Mutating an antibody against a CELSR3 cadherin domain

The target is a cadherin domain of human cadherin EGF LAG seven-pass G-type receptor 3 (CELSR3): VSTPFQVSVLENAPLGHSVIHIQAVDADHGENARLEYSLTGVAPDTPFVINSATGWVSVSGPLDRESVEHYFFGVEARDHGSPPLSASASVTVTVLDVNDNRPEF

The starting antibody Fv, numbered sequentially along each chain, is: VH: EVQLVESGGGLVQPGGSLRLSCAASGFTSDFYFMHWVRQAPGKGLEWVGLINSLNLRTIYDPKFQDRATISADNSKNTAYLQMNSLRAEDTAVYYCARQEGPYMDYWGQGTLVTVSS VL: DIQMTQSPSSLSASVGDRVTITCRASRDIYDYLNWYQQKPGKAPKVLIYYADELLEGVPSRFSGSGSGTDYTLTISSLQPEDFATYYCLQIANPPQTFGQGTKVEIK

Structure prediction before any mutation:
């Protein structure tokens, strides 16, 4: 998918909070294909992680809106073929301020 | 199929130290938080702290921060809790609990630490 | 630190009773509260996360509600296997803090 994924998260989101589910479809292998997900374009201290088997992006560290209001990173889904094939997506995460009242959808 | 097993509990004199282990097996995710939670006999649950499996950063309840150290050895699938300067009030069953989502989904059976002179 | 005050500390009830357990936080925790059940001699087991999200496999007689600082666990029709101690846990801000627990006993 070429369109970036957009999602918001509160700055006080707890550790382990589920942010977004990125799923790729491997048409050559169908629903039984095993895809490996990874984050790309991230700093070592990024507060996000992706489950390599499921594609769930979760909060892995504290969020500080005063330091970083927006996070930009890629997600790569890669099969284990010969040769391996991959797809990429872009994700933007906006950190919302809890001190400005309730989050909006 | 998944299992967490704590070990290293036992009898310790006041002022002593102990290192508890939490051995994991059967898990497939590389990312999790490992928590340590304790429970004095007949009392409630008390959170000690956690470690992030990927970057090994730790967070502690301030009550324990100067005498507790949580660590992990990913090559052995094992997390550790080192407690120093033990007191009678540290007598408790110590649990490790693994968090892969928004809650602690997997718990060990606990290991008893008794601090007595 | 966020303090959690859980009430009652114990209660006696009969099978079929409606049971209500409350937790009050010392400040807003934004629904970041989980409920755990613990039976004697066993490790705790999560029932509800984010105040009202029931885990798969947990009986529908369990429900959670509340917002802000006040949260409630309800068992609509108590069953024999529900006699246990229940804990809330706030996960909004470290250190994570449990309520002191509510022991539900057979009357």
């Amino acid at each position: 998918v070429s369109t970036p994924f957009q999602v918001s998260v509160l700055e006080n989101a707890p550790l382990g909070h589920s942010v977004i589910h990125i799923q790729a479809v491997d048409a050559d292998h169908g629903e039984n294909a095993r895809l490996e997900y990874s984050l790309t374009g991230v700093a070592p201290d990024t507060p996000f992680v992706i489950n390599s088997a499921t594609g769930w992006v979760s909060v892995s560290g504290p969020l500080d809106r005063e330091s970083v209001e927006h996070y930009f990173f890629g997600v790569e889904a890669r099969d284990h073929g010969s040769p391996p094939l991959s797809a990429s997506a872009s994700v933007t995460v906006t950190v919302l301020d809890v001190n400005d009242n309730r989050p909006e959808f | 199929e998944v299992q967490l097993v704590e070990s290293g509990g036992g009898l310790v004199q006041p002022g002593g130290s102990l290192r508890l282990s939490c051995a994991a097996s059967g898990f497939t995710s590389d990312f999790y938080f490992m928590h340590w939670v304790r429970q004095a006999p007949g009392k409630g649950l008390e959170w000690v702290g956690l470690i992030n499996s990927l970057n090994l950063r730790t967070i502690y309840d301030p009550k324990f921060q100067d005498r507790a150290t949580i660590s992990a050895d990913n090559s052995k699938n094992t997390a550790y809790l080192q407690m120093n300067s033990l007191r009678a009030e540290d007598t408790a069953v110590y649990y490790c609990a693994r968090q892969e989502g928004p809650y602690m989904d997997y718990w060990g059976q606990g290991t008893l630490v008794t601090v007595s002179s | 630190d966020i303090q959690m005050t859980q009430s009652p500390s114990s209660l006696s009830a009969s099978v079929g009773d409606r049971v209500t357990i409350t937790c009050r936080a010392s400040r807003d925790i934004y629904d970041y509260l989980n409920w755990y059940q613990q039976k004697p001699g066993k490790a705790p087991k999560v029932l509800i996360y984010y105040a009202d999200e029931l885990l798969e496999g947990v009986p529908s007689r369990f429900s959670g509600s509340g917002s802000g600082t006040d949260y409630t666990l309800t068992i609509s029709s108590l069953q024999p296997e529900d006699f246990a101690t229940y804990y809330c846990l706030q996960i909004a801000n470290p250190p994570q803090t449990f309520g002191q627990g509510t022991k539900v006993e057979i009357k």

All structures and binding outcomes here come from computational prediction, not measurement.

What happens when the starting design takes heavy S29T in CDR-H1 and heavy P102Q in CDR-H3?

Result: The pair is predicted to destabilize the complex greatly. Heavy Ser29 only grazes target Asn51, as heavy Pro102 does target Gly16, yet the variant has no reliable bound structure. Losing proline's rigidity may loosen CDR-H3, but the mutations cannot be judged separately.

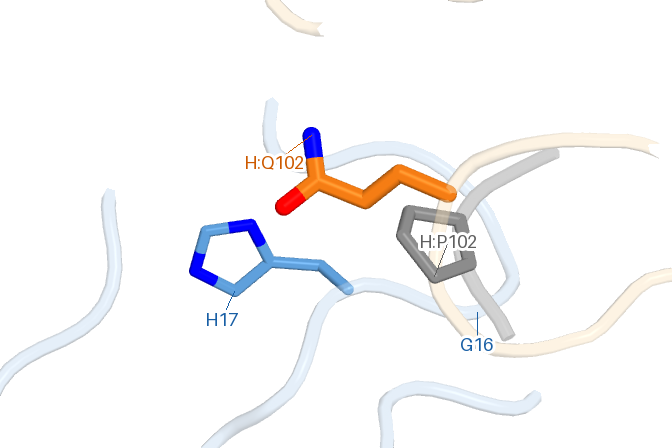
Heavy P102Q is shown near Gly16 and His17, with the old side chain gray, the new one orange and target residues blue. Dashes in these pictures mark polar contacts in a single prediction; the description keeps to bonds found in a majority of the models.

How does the starting design respond to heavy I59V in CDR-H2 with light Y50G in CDR-L2?

Result: A large destabilization is predicted, with no dependable binding arrangement. Heavy Ile59 merely brushes target Leu15, whereas light Tyr50 lies against target Pro14 and His17 and hydrogen-bonds to the histidine. Glycine can replace neither ring nor hydroxyl, making it the likelier cause.

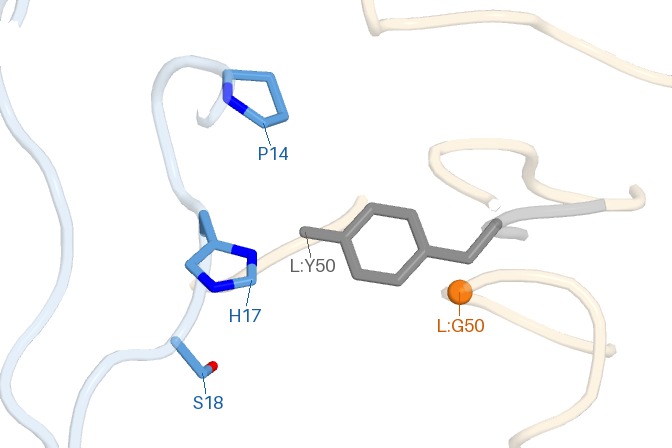
Light Y50G is shown with target Pro14, His17 and Ser18.

What follows from heavy F31V in CDR-H1 together with heavy Q99L in CDR-H3?

Result: These mutations are predicted to destabilize the complex severely, leaving its geometry uncertain. Heavy Phe31 rests on target Val49 and Ser60, and heavy Gln99 hydrogen-bonds to the backbone of target Leu15. Valine has less reach and leucine's side chain cannot hydrogen-bond, so either could be responsible.

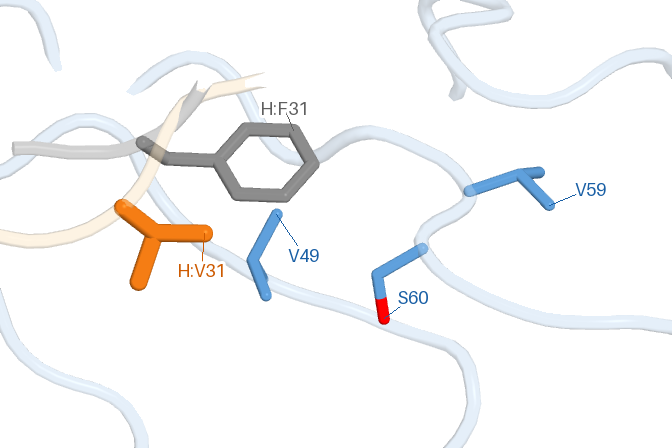
Heavy F31V is shown with target Val49, Val59 and Ser60.

What is the effect of light Y30H in CDR-L1 and light A92S in CDR-L3?

Result: Together they are predicted to stabilize the complex. Light Tyr30 sits against target Asn12 and Val98; histidine keeps Val98, adds target Leu10 and hydrogen-bonds to Asn12. Light Ala92 hardly reaches Asn12, while serine hydrogen-bonds to it. Both plausibly suit asparagine's amide, which can donate and accept hydrogen bonds. This becomes the best design so far, and both mutations carry forward.

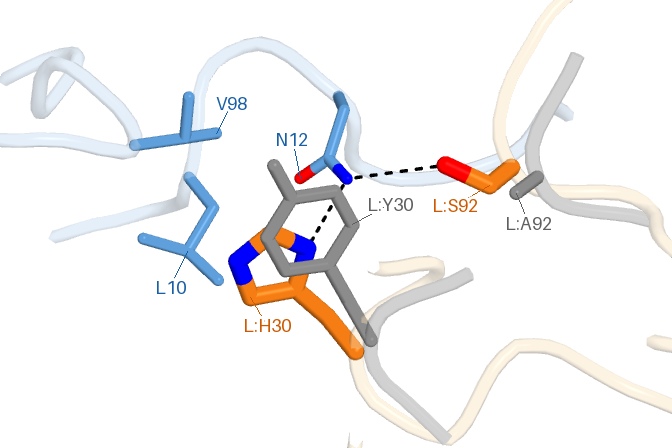
Light Y30H and A92S are shown with target Leu10, Asn12 and Val98.

How does that design fare with heavy I59L in CDR-H2?

Result: The swap is predicted to destabilize the complex. Heavy Ile59 skims target Leu15 and Pro62, but leucine skims only Leu15, and light His30 loses its contact with target Val98. The two side chains are equal in size, so their branching probably matters.

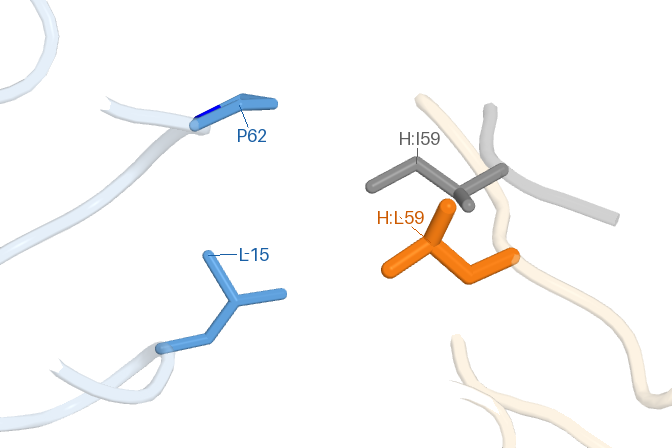
Heavy I59L is shown with target Leu15 and Pro62.

What does heavy F31Y, which adds a hydroxyl in CDR-H1, do?

Result: The complex is predicted to be greatly destabilized. Phenylalanine covers target Val49 and Ser60, whereas tyrosine holds no lasting contact. The hydroxyl may find neither room nor a partner on this partly hydrophobic patch.

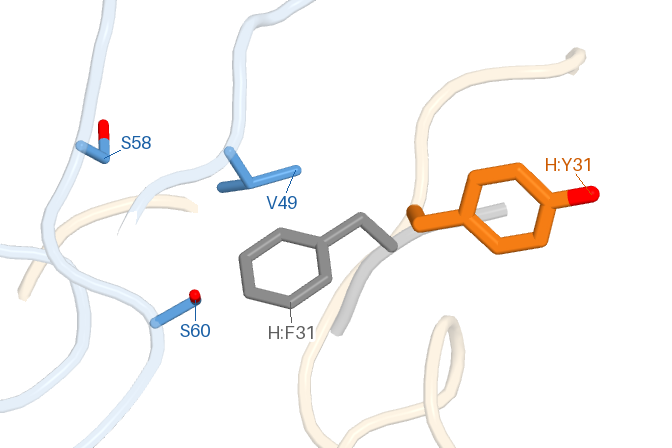
Heavy F31Y is shown with target Val49, Ser58 and Ser60.

What comes of light P94R in CDR-L3?

Result: Arginine here is predicted to destabilize the complex. It reaches target Pro62, while light Pro94 has no consistent contact, so the contacts do not explain the loss. Proline may help hold the loop's shape.

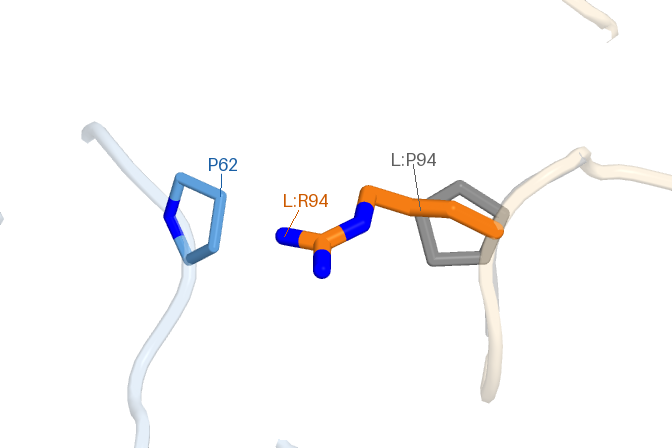
Light P94R is shown with target Pro62.

How do light I91G and light Q96L, both in CDR-L3, affect the complex?

Result: The prediction is a strong destabilization. Light Ile91 presses against target Pro14, but glycine only grazes Pro14 and Leu15, and light Tyr50 loses Pro14 too. Neither glutamine nor leucine at light 96 engages the target steadily. Lost hydrophobic cover over Pro14 is a likely cause, though Q96L may contribute.

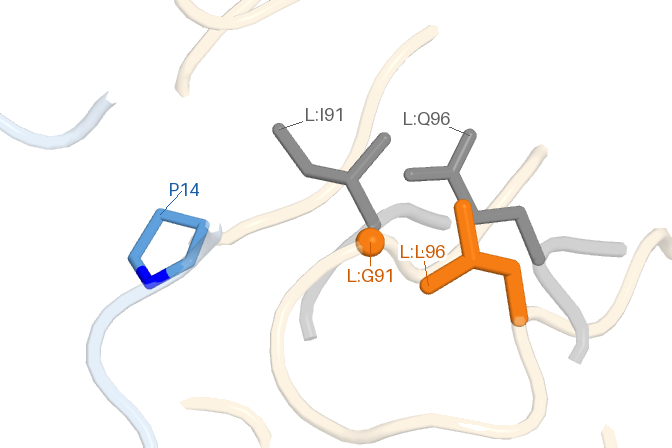
Light I91G and Q96L are shown with target Pro14.

What if light Y50F in CDR-L2 is combined with light I91F in CDR-L3?

Result: This variant is predicted to destabilize the complex sharply, and cannot be placed reliably on the target. Both original residues contact target Pro14. Y50F removes the hydroxyl suited to bonding with target His17, and I91F may crowd Pro14; their shares are unknown.

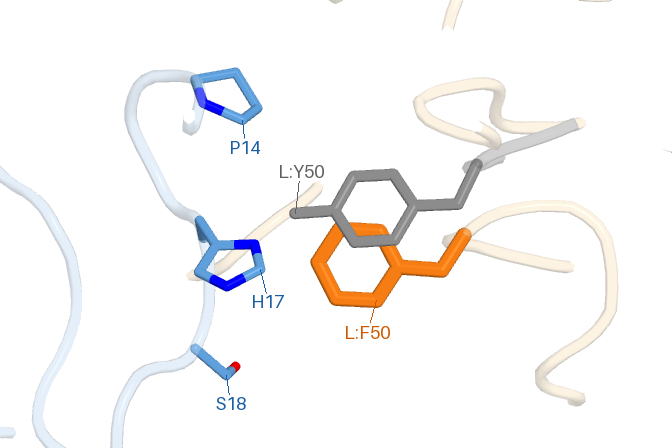
Light Y50F is shown with target Pro14, His17 and Ser18.

What does heavy L50V in CDR-H2 do to the best design so far?

Result: Valine is predicted to stabilize the complex. Heavy Leu50 lies against target Leu15, which valine touches only faintly, so added contact is not the explanation. A shorter hydrophobic side chain may let Leu15 settle more comfortably. The mutation joins the best design so far.

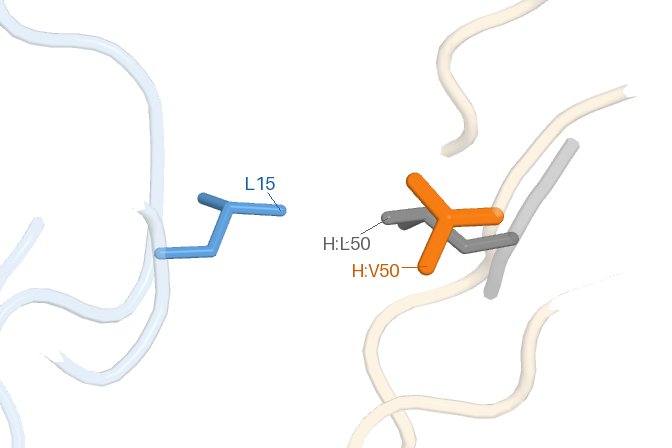
Heavy L50V is shown with target Leu15.

How does the updated design take heavy F33I in CDR-H1 with light Y32S in CDR-L1?

Result: A major destabilization is predicted, and no trustworthy bound structure emerges. Heavy Phe33 spans target Leu15 and Ser60, and light Tyr32 covers target Asn12, Ala13, Pro14 and His17. The smaller replacements probably cannot match these broad aromatic surfaces, although neither is tested alone.

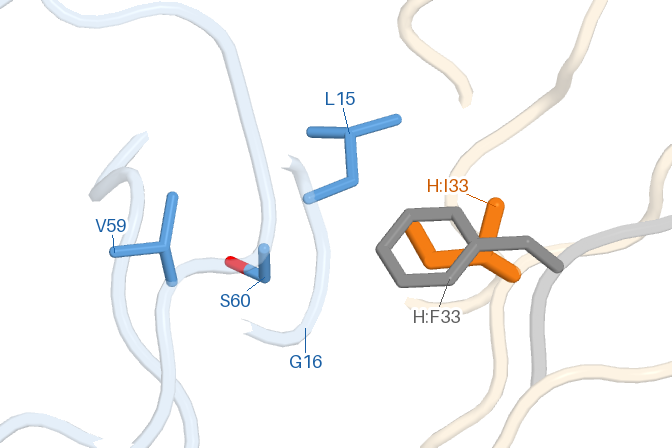
Heavy F33I is shown with target Leu15, Gly16, Val59 and Ser60.

What does light P94R do now that heavy Val50 is present?

Result: It is predicted to destabilize the complex, this time greatly. Arginine again meets target Pro62 where proline has no steady contact. That gain may not repay the loss of proline's backbone constraint.

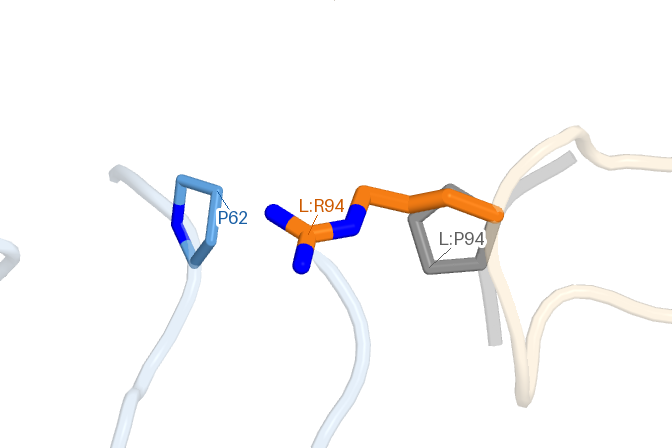
Light P94R is shown beside target Pro62.

What happens with heavy V50G in CDR-H2?

Result: Glycine is predicted to destabilize the complex substantially. Valine's faint contact with target Leu15 disappears; heavy Gln99 now leans on Leu15, and light His30 loses target Leu10. With valine favored over both leucine and glycine, this position seems to need modest hydrophobic bulk.

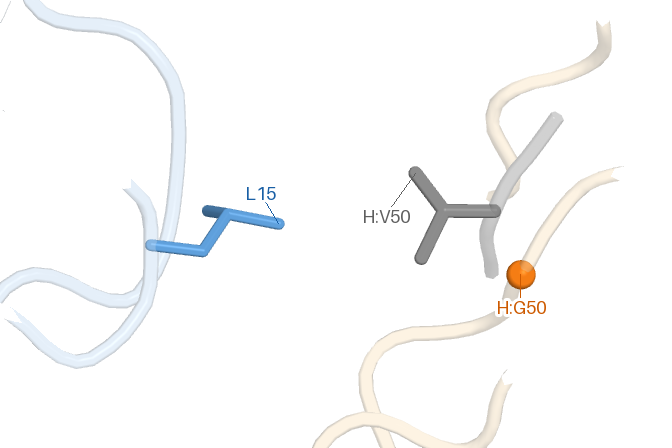
Heavy V50G is shown with target Leu15.

What is the effect of heavy R57K in CDR-H2?

Result: The mutation is predicted to leave the stability of the complex about unchanged. Arginine and lysine are both positive and both only brush target Asp45, which may make them interchangeable here. Arginine stays.

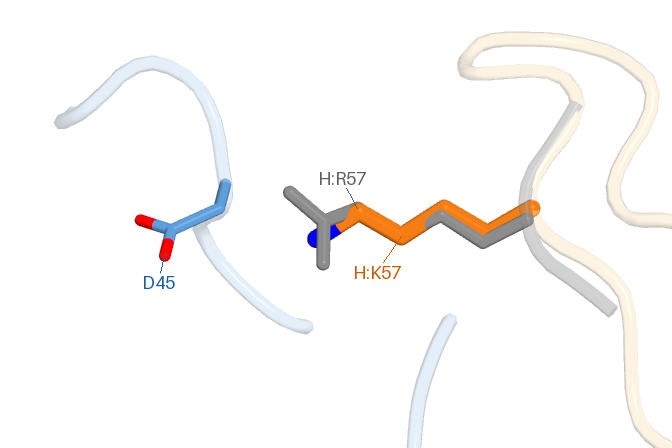
Heavy R57K is shown with target Asp45.

How do light R27K in CDR-L1 and light S92K in CDR-L3 fare together?

Result: They are predicted to destabilize the complex heavily, leaving the binding arrangement unresolved. Light Arg27 scarcely reaches target Asp100, and lysine preserves its charge. Light Ser92 hydrogen-bonds to target Asn12, so putting a long, charged lysine there is the more suspect change.

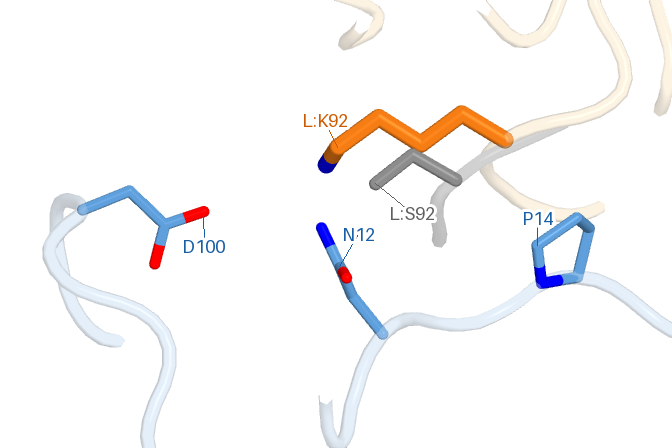
Light S92K is shown with target Asn12, Pro14 and Asp100.

What results from light D31T in CDR-L1 with light P95R in CDR-L3?

Result: This pair is predicted to stabilize the complex. Neither position contacts the target steadily, before or after. Elsewhere, heavy Asn55 gains a hydrogen bond to the backbone of target Pro44, and light Asn93 settles against target Asn12 with a backbone-to-backbone hydrogen bond. The effect seems indirect, perhaps through loop shape or charge, and neither mutation can be singled out. Both enter the best design so far.

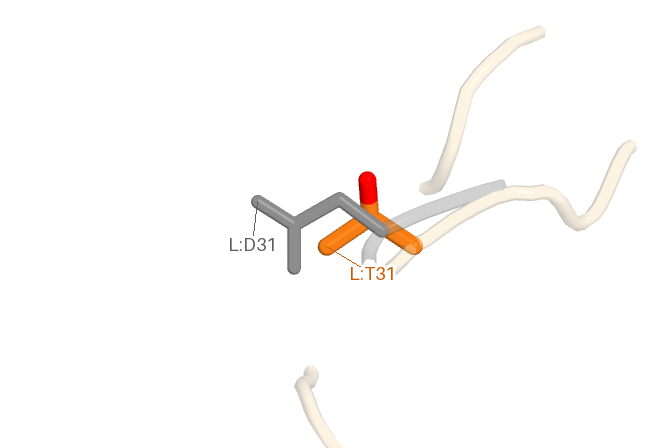
Light D31T is shown, with no target residue close enough to draw.

What do heavy D30L in CDR-H1 and light Y32I in CDR-L1 do to that design?

Result: The complex is predicted to be strongly destabilized. Heavy position 30 has no lasting contact either way. Isoleucine at light 32 keeps target Asn12 and Pro14 but loses Ala13. Heavy Val50 also loses target Leu15, heavy Asn55 its bond to target Pro44, and light His30 target Leu10. The tyrosine ring may help seat the whole interface, though D30L could share the blame.

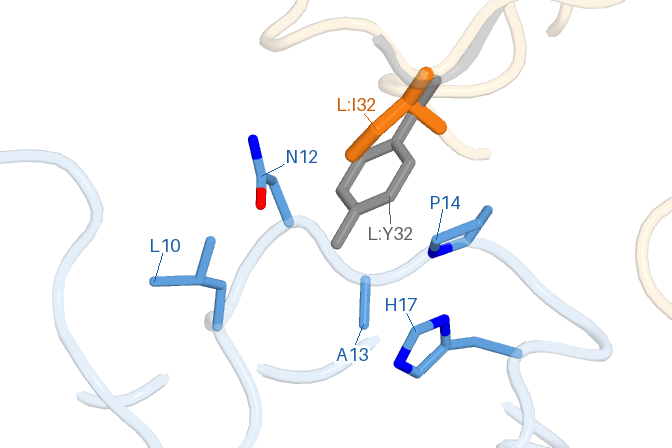
Light Y32I is shown with target Leu10, Asn12, Ala13, Pro14 and His17.

What is the outcome of light H30Y in CDR-L1 with light N93S in CDR-L3?

Result: The combination is predicted to destabilize the complex. Tyrosine keeps target Val98 and hydrogen-bonds to its backbone, but gives up histidine's Leu10 contact and Asn12 bond. Light Asn93 nestles against target Asn12, Ala13 and Pro62 and bonds to the backbones of Asn12, Ala13 and Gly61; serine, perhaps too short, maintains none of this. Light Ser92 no longer rests on Asn12, and heavy Val50 and Asn55 lose their contacts with target Leu15 and Pro44. Either mutation may contribute.

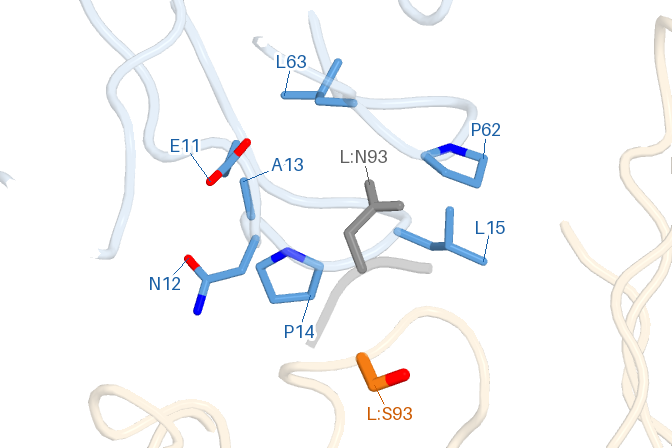
Light N93S is shown with target Asn12, Ala13, Pro14 and Pro62.

The best design overall carries heavy L50V and light Y30H, D31T, A92S and P95R, and is predicted with a confident interface to form a far more stable complex than the start: VH: EVQLVESGGGLVQPGGSLRLSCAASGFTSDFYFMHWVRQAPGKGLEWVGVINSLNLRTIYDPKFQDRATISADNSKNTAYLQMNSLRAEDTAVYYCARQEGPYMDYWGQGTLVTVSS VL: DIQMTQSPSSLSASVGDRVTITCRASRDIHTYLNWYQQKPGKAPKVLIYYADELLEGVPSRFSGSGSGTDYTLTISSLQPEDFATYYCLQISNPRQTFGQGTKVEIK

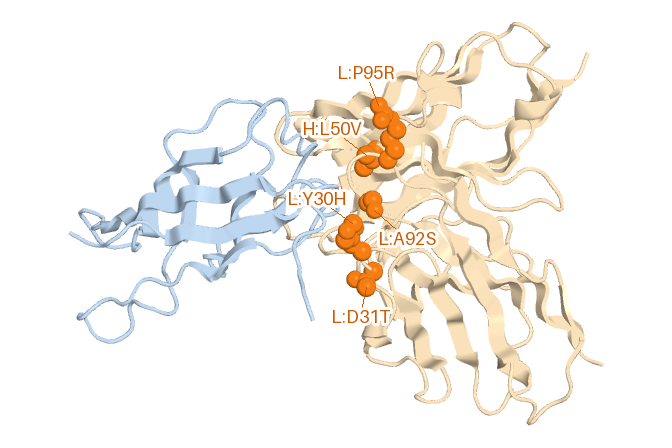
The whole final complex is shown with the target pale blue, the binder pale orange and side chains that differ from the start as orange spheres.

The predictions favor a binder that surrounds the target loop from Asn12 to His17. Around target Asn12, they favor compact hydrogen-bonding side chains: light His30, Ser92 and Asn93. Target Pro14 is best covered by aromatic light Tyr32 and Tyr50 and aliphatic light Ile91, with Tyr50 also bonding to target His17. Target Leu15 suits a modest hydrophobic residue at heavy 50, with heavy Phe33 alongside and polar heavy Gln99 at its backbone.

On the neighboring surface, the predictions favor heavy Phe31 over target Val49 and Ser60, heavy Ile59 and light Pro94 beside target Pro62, and heavy Asn52 and Asn55 bonding to the backbones of target Ser60 and Pro44. Light Thr31 and Arg95 are favored as a pair despite lacking steady contacts.

The predictions argue against tyrosine at heavy 31, glycine at heavy 50, leucine at heavy 59 and arginine at light 94. Shrinking the contacting aromatics, resizing light Ile91 and placing lysine at light 92 also look unfavorable, although that evidence comes only from paired mutations.